# Reshaping a minibinder against an archaeal DUF424 protein

Let's begin with a phenylalanine near the end of the target's chain. Our target is a DUF424 family protein from Archaea, and in the starting model, side chains from two helices of a 77-residue minibinder gather around that aromatic ring.

Here is the target: MFILKIHKADNSQVVSVCDSDIVGKVFEEKGIVLDISKSFYSGKEKAIDDVISAISASGSAIIIGNTITAELEKRGIISESHISSIAGQRYAMIFRL

And here is the starting binder: GREEEREFRRRKREFLREILDILEGRRSIGDAPPVMAEFRDVIRRDPELREVYRLYRSVRSPAERRRLARKIKRLLQ

The predicted pose of the binder on its target:
């Protein structure tokens, strides 16, 4: 299962999603930081289909975790070339301009 | 007018500083999509910012991160 949070900024939405088992952690490697210590505190547990719907509706996303990235890659939502890693955690970003 | 140009330059510099902070580890990489969304209007209008946006999306290595950070620092001078 996954934890989903929607962030609204002026005229846009960004979806944040992570594997539920890494919520509350901070990952740091080679001078970059991926901090999810408080990002998902108010997030909701969602199955993969709800996650996909939210990403599609938003167009912008931060996707964190080895399970969620594998699921989205398998379904063609993200590609391997767009997946990065930090301290053993895979992540991907979808940007909409 | 002159005031609109000054505001645009202020927002351009603000965007660049926020991306630089992320690239140099002072802010979480998870902040990048919200920052890009917040500054979408200035990014669309400015070829230099569009290039920064494109480069950020393609960065994969520490060397590429340092190279982009140096580029941003030059733009901020």
């Amino acid at each position: 299962m996954f934890i989903l949070k929607i962030h609204k900024a002026d005229n846009s939405q960004v979806v944040s999603v992570c594997d539920s088992d890494i919520v509350g952690k901070v990952f740091e490697e080679k001078g970059i930081v991926l901090d999810i210590s408080k990002s998902f505190y108010s997030g909701k547990e969602k199955a993969i289909d709800d996650v996909i719907s939210a990403i599609s509706a938003s167009g912008s996303a931060i996707i964190i975790g080895n399970t969620i990235t594998a699921e989205l890659e398998k379904r063609g939502i993200i590609s391997e070339s767009h997946i990065s890693s930090i301290a053993g955690q895979r992540y991907a970003m979808i940007f909409r301009l | 007018g002159r005031e609109e140009e000054r505001e645009f330059r202020r927002r351009k510099r603000e965007f660049l500083r926020e991306i630089l902070d992320i690239l140099e580890g002072r802010r979480s990489i998870g902040d990048a999509p919200p920052v890009m969304a917040e500054f979408r209007d200035v990014i669309r209008r400015d070829p230099e910012l569009r290039e920064v946006y494109r480069l950020y999306r393609s960065v994969r290595s520490p060397a590429e991160r340092r190279r982009l950070a140096r580029k941003i620092k030059r733009l901020l001078q």

The ring belongs to target Phe95. Nearby, binder Arg40 and Arg44 hydrogen-bond to the backbone of the target's last residues, while binder Gly25 and Ile29 pair with its backbone at Gly31 and Val33.

Every structure and every change in binding here is computed, and none is confirmed by measurement. Each variant adds mutations to the working design, the best binder so far, and is compared with it.

## Glutamate 24 to arginine, isoleucine 29 to phenylalanine

With Arg24 and Phe29, the binder's predicted grip is far looser than before. Position 24 only grazes target Gly31 either way. Ile29, in helix 2, rests on target Leu34, Tyr91 and Met93; phenylalanine keeps these and adds Ile32, Val33 and Ile86. Meanwhile, binder Pro33 and Pro34 lose target Ala61 and Val14. The bulky ring may shift the helix, though we cannot separate the two mutations.

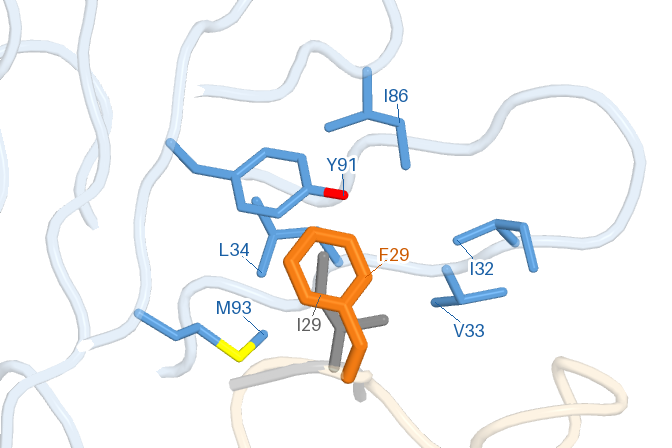
Isoleucine 29 to phenylalanine near target Leu34, Tyr91 and Met93, with the old side chain gray, the new one orange and target residues blue. These views use one predicted model apiece and draw its polar contacts as dashes; the text goes by what most predictions agree on, which may be fewer bonds.

## Leucine 23 to alanine, isoleucine 43 to leucine

If we install Ala23 and Leu43, binding is likely to be poorer. Position 23 loses its faint touch on target Gly31. Leu43 keeps isoleucine's contact with target Leu97 and adds Phe95, but binder Ala32 and Pro33 lose that ring. Perhaps the packing is merely redistributed, to the binder's cost.

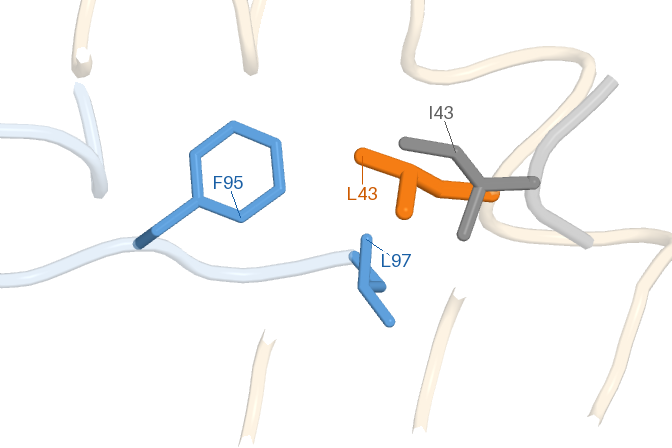
Isoleucine 43 to leucine, with target Phe95 and Leu97.

## Proline 34 to arginine

Against the working design, the Arg34 variant ties on predicted affinity. Proline sits against target Val14, whereas arginine only brushes Val14 and Phe40. These nonpolar neighbors offer its charge no partner.

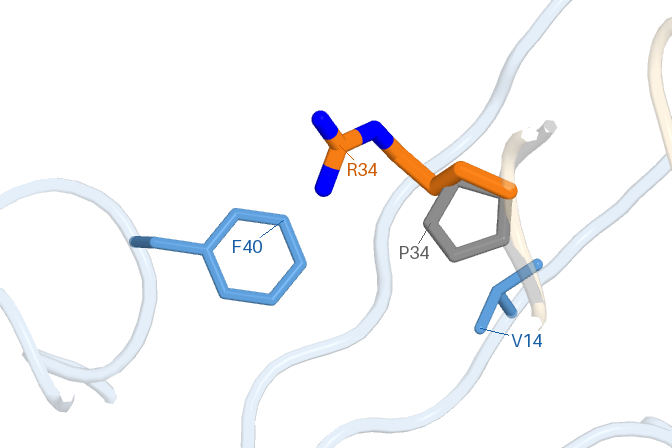
Proline 34 to arginine, with target Val14 and Phe40.

## Proline 33 to asparagine

Bottom line on Asn33: predicted binding is unaffected. Proline lies against target Ala61, Met93 and Phe95. Asparagine keeps Phe95 and hydrogen-bonds to the backbone of Ala61 and Ile94, so polar contacts may offset the lost packing.

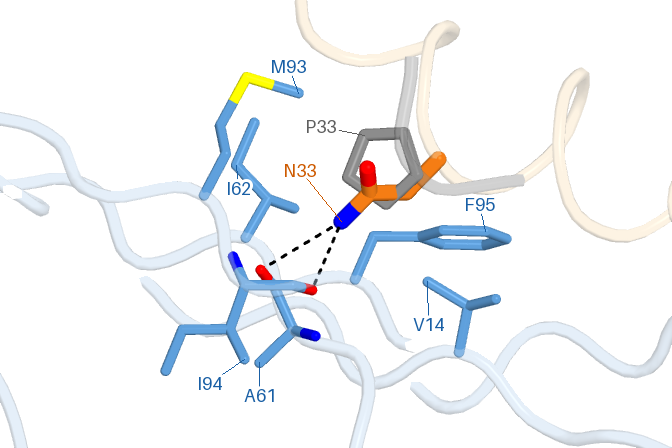
Proline 33 to asparagine, with target Ala61, Met93, Ile94 and Phe95.

## Glycine 30 to alanine, arginine 57 to glutamine

With Ala30 and Gln57, the modelled grip is no tighter or looser than before. Position 30 stays at the margin, near target Leu34. Gln57, in helix 3, leans on target Phe95 as arginine does, suggesting that this contact needs no charge.

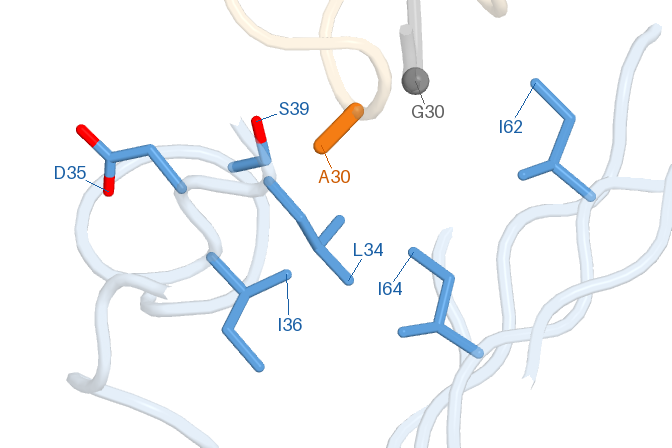
Glycine 30 to alanine, with target Leu34, Asp35, Ile62 and Ile64.

## Isoleucine 29 to glutamate

If we install Glu29, binding is likely to be comparable. Glutamate gives up target Leu34 and Met93, but touches Ile32 and Tyr91 and keeps the backbone hydrogen bond to Val33. That bond requires no particular side chain, which may explain the tolerance. We still keep the starting design.

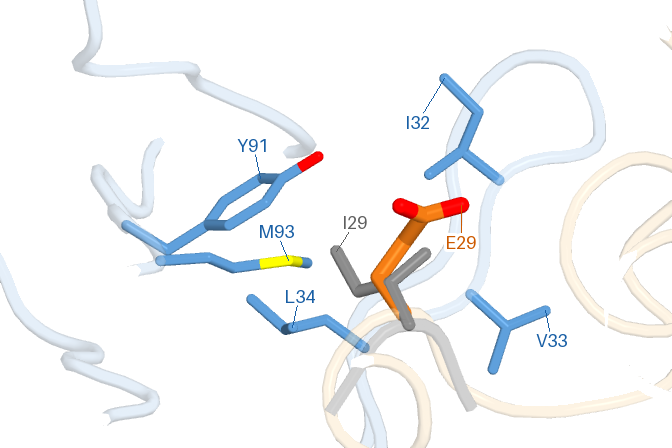
Isoleucine 29 to glutamate, with target Ile32, Val33, Leu34, Tyr91 and Met93.

## Proline 34 to isoleucine

Against the working design, the Ile34 variant wins on predicted affinity. Isoleucine keeps proline's contact with target Val14 and extends to His7. A larger nonpolar side chain plausibly covers this patch of sheet better, where arginine makes only glancing contact. We carry Ile34 forward.

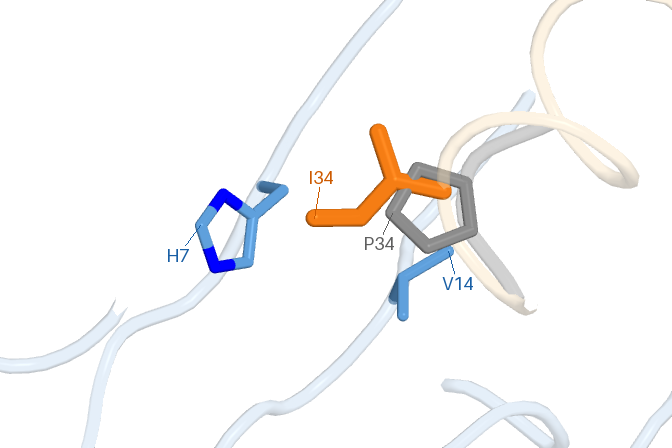
Proline 34 to isoleucine, with target His7 and Val14.

## Arginine 40 to phenylalanine, tyrosine 53 to arginine

Bottom line on Phe40 with Arg53: poorer predicted binding. In the working design, Arg40 hydrogen-bonds to target Ser12 and the Arg96 backbone and lies against Leu97, while Tyr53 touches Phe95 and Leu97. Neither replacement holds a lasting contact, and binder Ile43 and Arg44 also release Leu97. The hold on the target's tail seems to unravel.

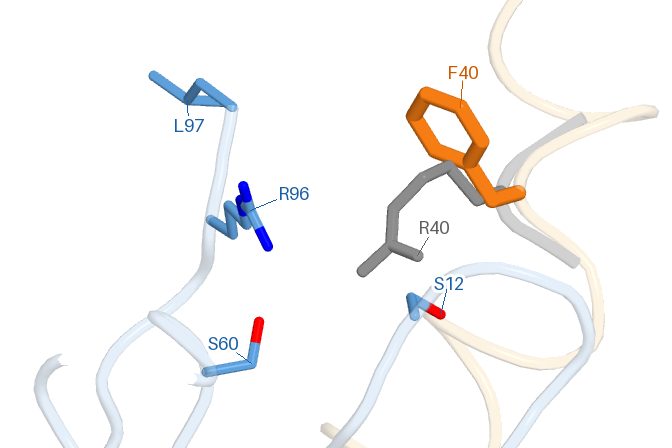
Arginine 40 to phenylalanine, with target Ser12, Arg96 and Leu97.

## Glycine 25 to leucine, arginine 40 to glutamate

With Leu25 and Glu40, the predicted grip is much looser than before. In the binder's loop, leucine trades glycine's backbone hydrogen bond to target Gly31 for packing on Gly31 and Ile32. Glu40 retains target Ser12 and Leu97 but loses the Arg96 backbone, and binder Arg44 loses its bond to Leu97. Either the loop's lost flexibility or the charge reversal could be responsible.

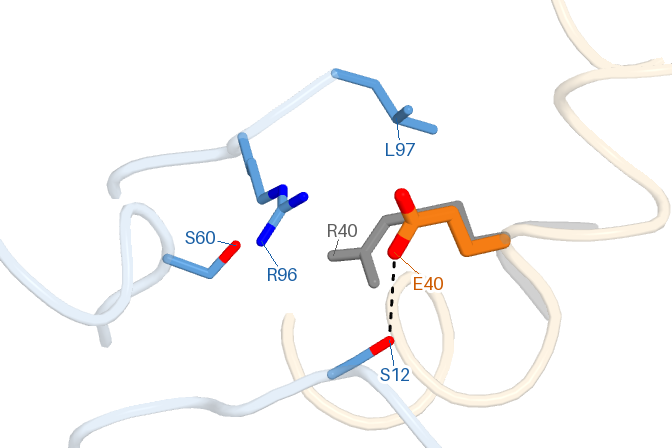
Arginine 40 to glutamate, with target Ser12, Arg96 and Leu97.

## Isoleucine 29 to glutamine, arginine 40 to methionine

If we install Gln29 and Met40, binding is likely to be far poorer. Glutamine keeps the backbone bond to target Val33, but exchanges isoleucine's packing partners for Ile32 alone. Methionine touches target Leu97 but cannot reproduce arginine's hydrogen bonds, and binder Arg44 again loses its own. Since glutamate is tolerated at 29, suspicion falls on position 40, without proof.

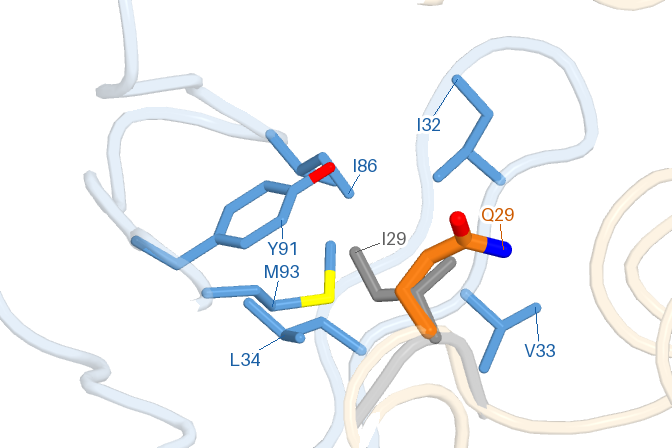
Isoleucine 29 to glutamine, with target Ile32, Val33, Leu34, Tyr91 and Met93.

## Alanine 32 to glutamine, tyrosine 53 to valine

Against the working design, the variant with Gln32 and Val53 ties on predicted affinity. Glutamine keeps alanine's contact with target Met93, and valine keeps Phe95 while losing Leu97. Binder Pro33 shifts toward target Val14 and Ser60. Apparently, position 53 can manage without a ring.

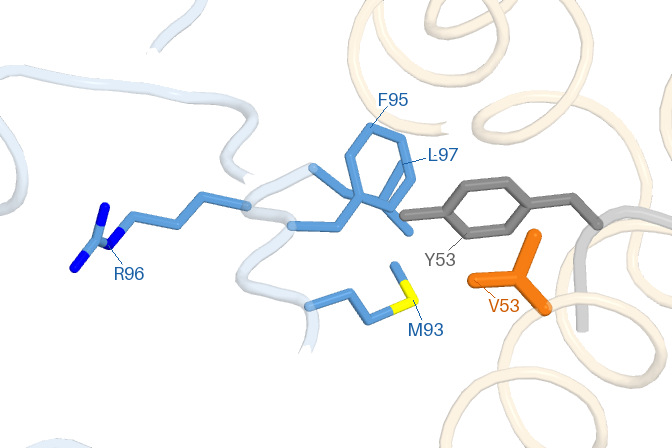
Tyrosine 53 to valine, with target Phe95 and Leu97.

## Isoleucine 29 to tryptophan, arginine 57 to phenylalanine

Bottom line on Trp29 with Phe57: much poorer predicted binding. Tryptophan loses target Leu34 but adds Ile32, Ile86 and a hydrogen bond to Tyr91. Phe57 adds target Met93 to its Phe95 contact, while binder Pro33 and Tyr56 lose Phe95. Both variants with a ring at 29 fare badly, which suggests crowding, although neither isolates it.

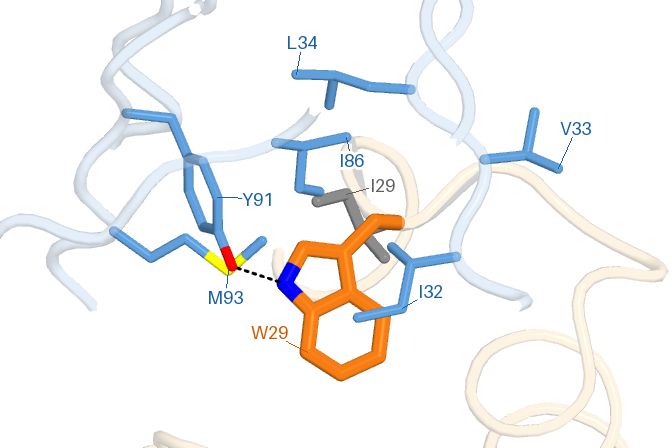
Isoleucine 29 to tryptophan, with target Ile32, Ile86, Tyr91 and Met93.

## Isoleucine 34 to methionine, glutamate 38 to serine

With Met34 and Ser38, the predicted grip is tighter than before. Methionine keeps target Val14 and trades His7 for Ala9 and Phe40, its flexible nonpolar chain perhaps fitting the patch better. Glu38 has no stable contact, while serine skims target Ala9 and Asp10; removing a negative charge near that aspartate may also help. We carry both mutations forward.

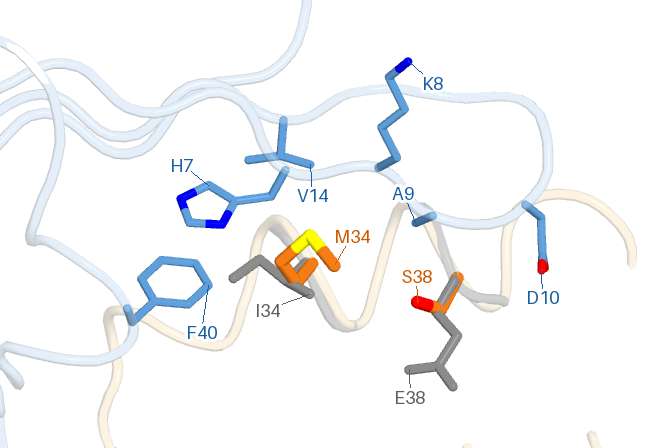
Isoleucine 34 to methionine and glutamate 38 to serine, with target His7, Ala9, Asp10, Val14 and Phe40.

## Serine 38 to alanine, arginine 60 to leucine

If we install Ala38 and Leu60, binding is likely to be comparable. Alanine skims the same target residues as serine. Leucine loses arginine's hydrogen bond to the backbone of target Ser81, while binder Val59 picks up His82. Neither the hydroxyl nor that bond appears essential.

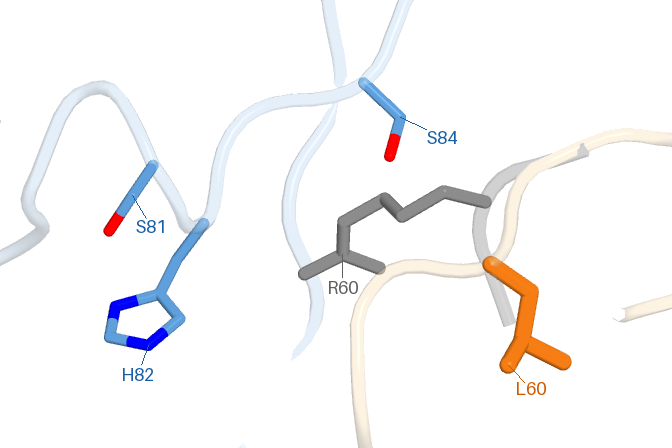
Arginine 60 to leucine, with target Ser81 and His82.

## Tyrosine 56 to phenylalanine, proline 62 to glutamate

Against the working design, the variant with Phe56 and Glu62 wins on predicted affinity. Either ring at 56 rests on target Phe95, and position 62, in helix 4, only grazes target Lys30 in both forms. These contacts don't explain the gain, though shedding a hydroxyl beside a nonpolar ring or placing an acid near lysine could help. Both mutations join the working design.

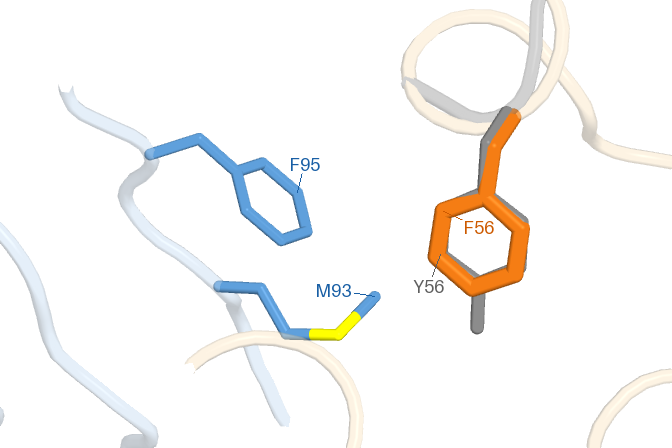
Tyrosine 56 to phenylalanine, with target Met93 and Phe95.

## Arginine 60 to tyrosine

Bottom line on Tyr60: predicted binding is unaffected. Tyrosine replaces the hydrogen bond to target Ser81 with light touches on Ser81 and His82. As with leucine, this loop position seems forgiving, and we keep arginine.

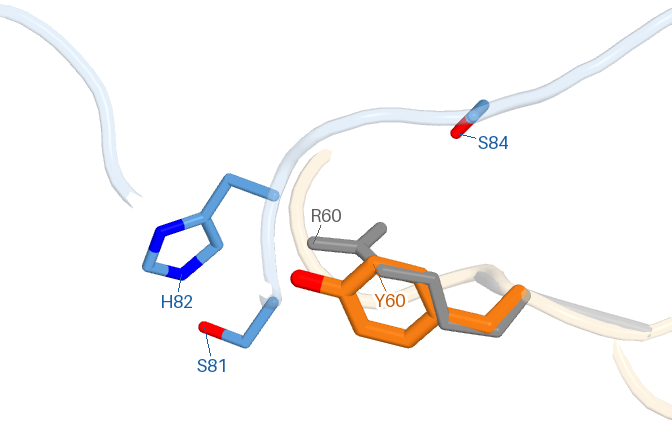
Arginine 60 to tyrosine, with target Ser81 and His82.

## What this target wants from a binder

Our best design carries Met34, Ser38, Phe56 and Glu62. It is predicted to bind far better than the start, with a confidently modelled interface.

Here is its sequence: GREEEREFRRRKREFLREILDILEGRRSIGDAPMVMASFRDVIRRDPELREVYRLFRSVRSEAERRRLARKIKRLLQ

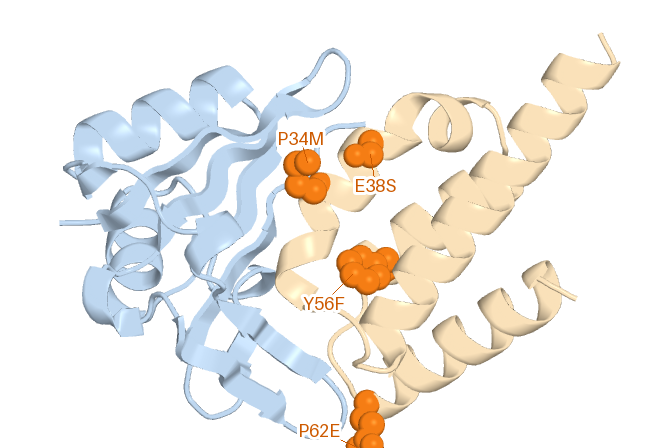
The final complex, with the target pale blue, the binder pale orange and the side chains that differ from the start as orange spheres.

The predictions favor a largely nonpolar collar around target Phe95, built from binder Ala32, Pro33, Met36, Tyr53, Phe56 and Arg57, with some freedom at 32, 33, 53 and 57. They favor isoleucine or methionine at binder position 34, over target Val14, with the methionine accompanied by a small, neutral residue at 38.

They also favor keeping Arg40, Ile43 and Arg44 against the target's tail, and Gly25 and Ile29 paired with its backbone at Gly31 and Val33. Position 60 can vary.

What they discourage, always on evidence from paired mutations, is replacing Arg40 or Gly25, or putting an aromatic ring at 29. Those rings touch more of the target, yet their variants are predicted to bind far worse.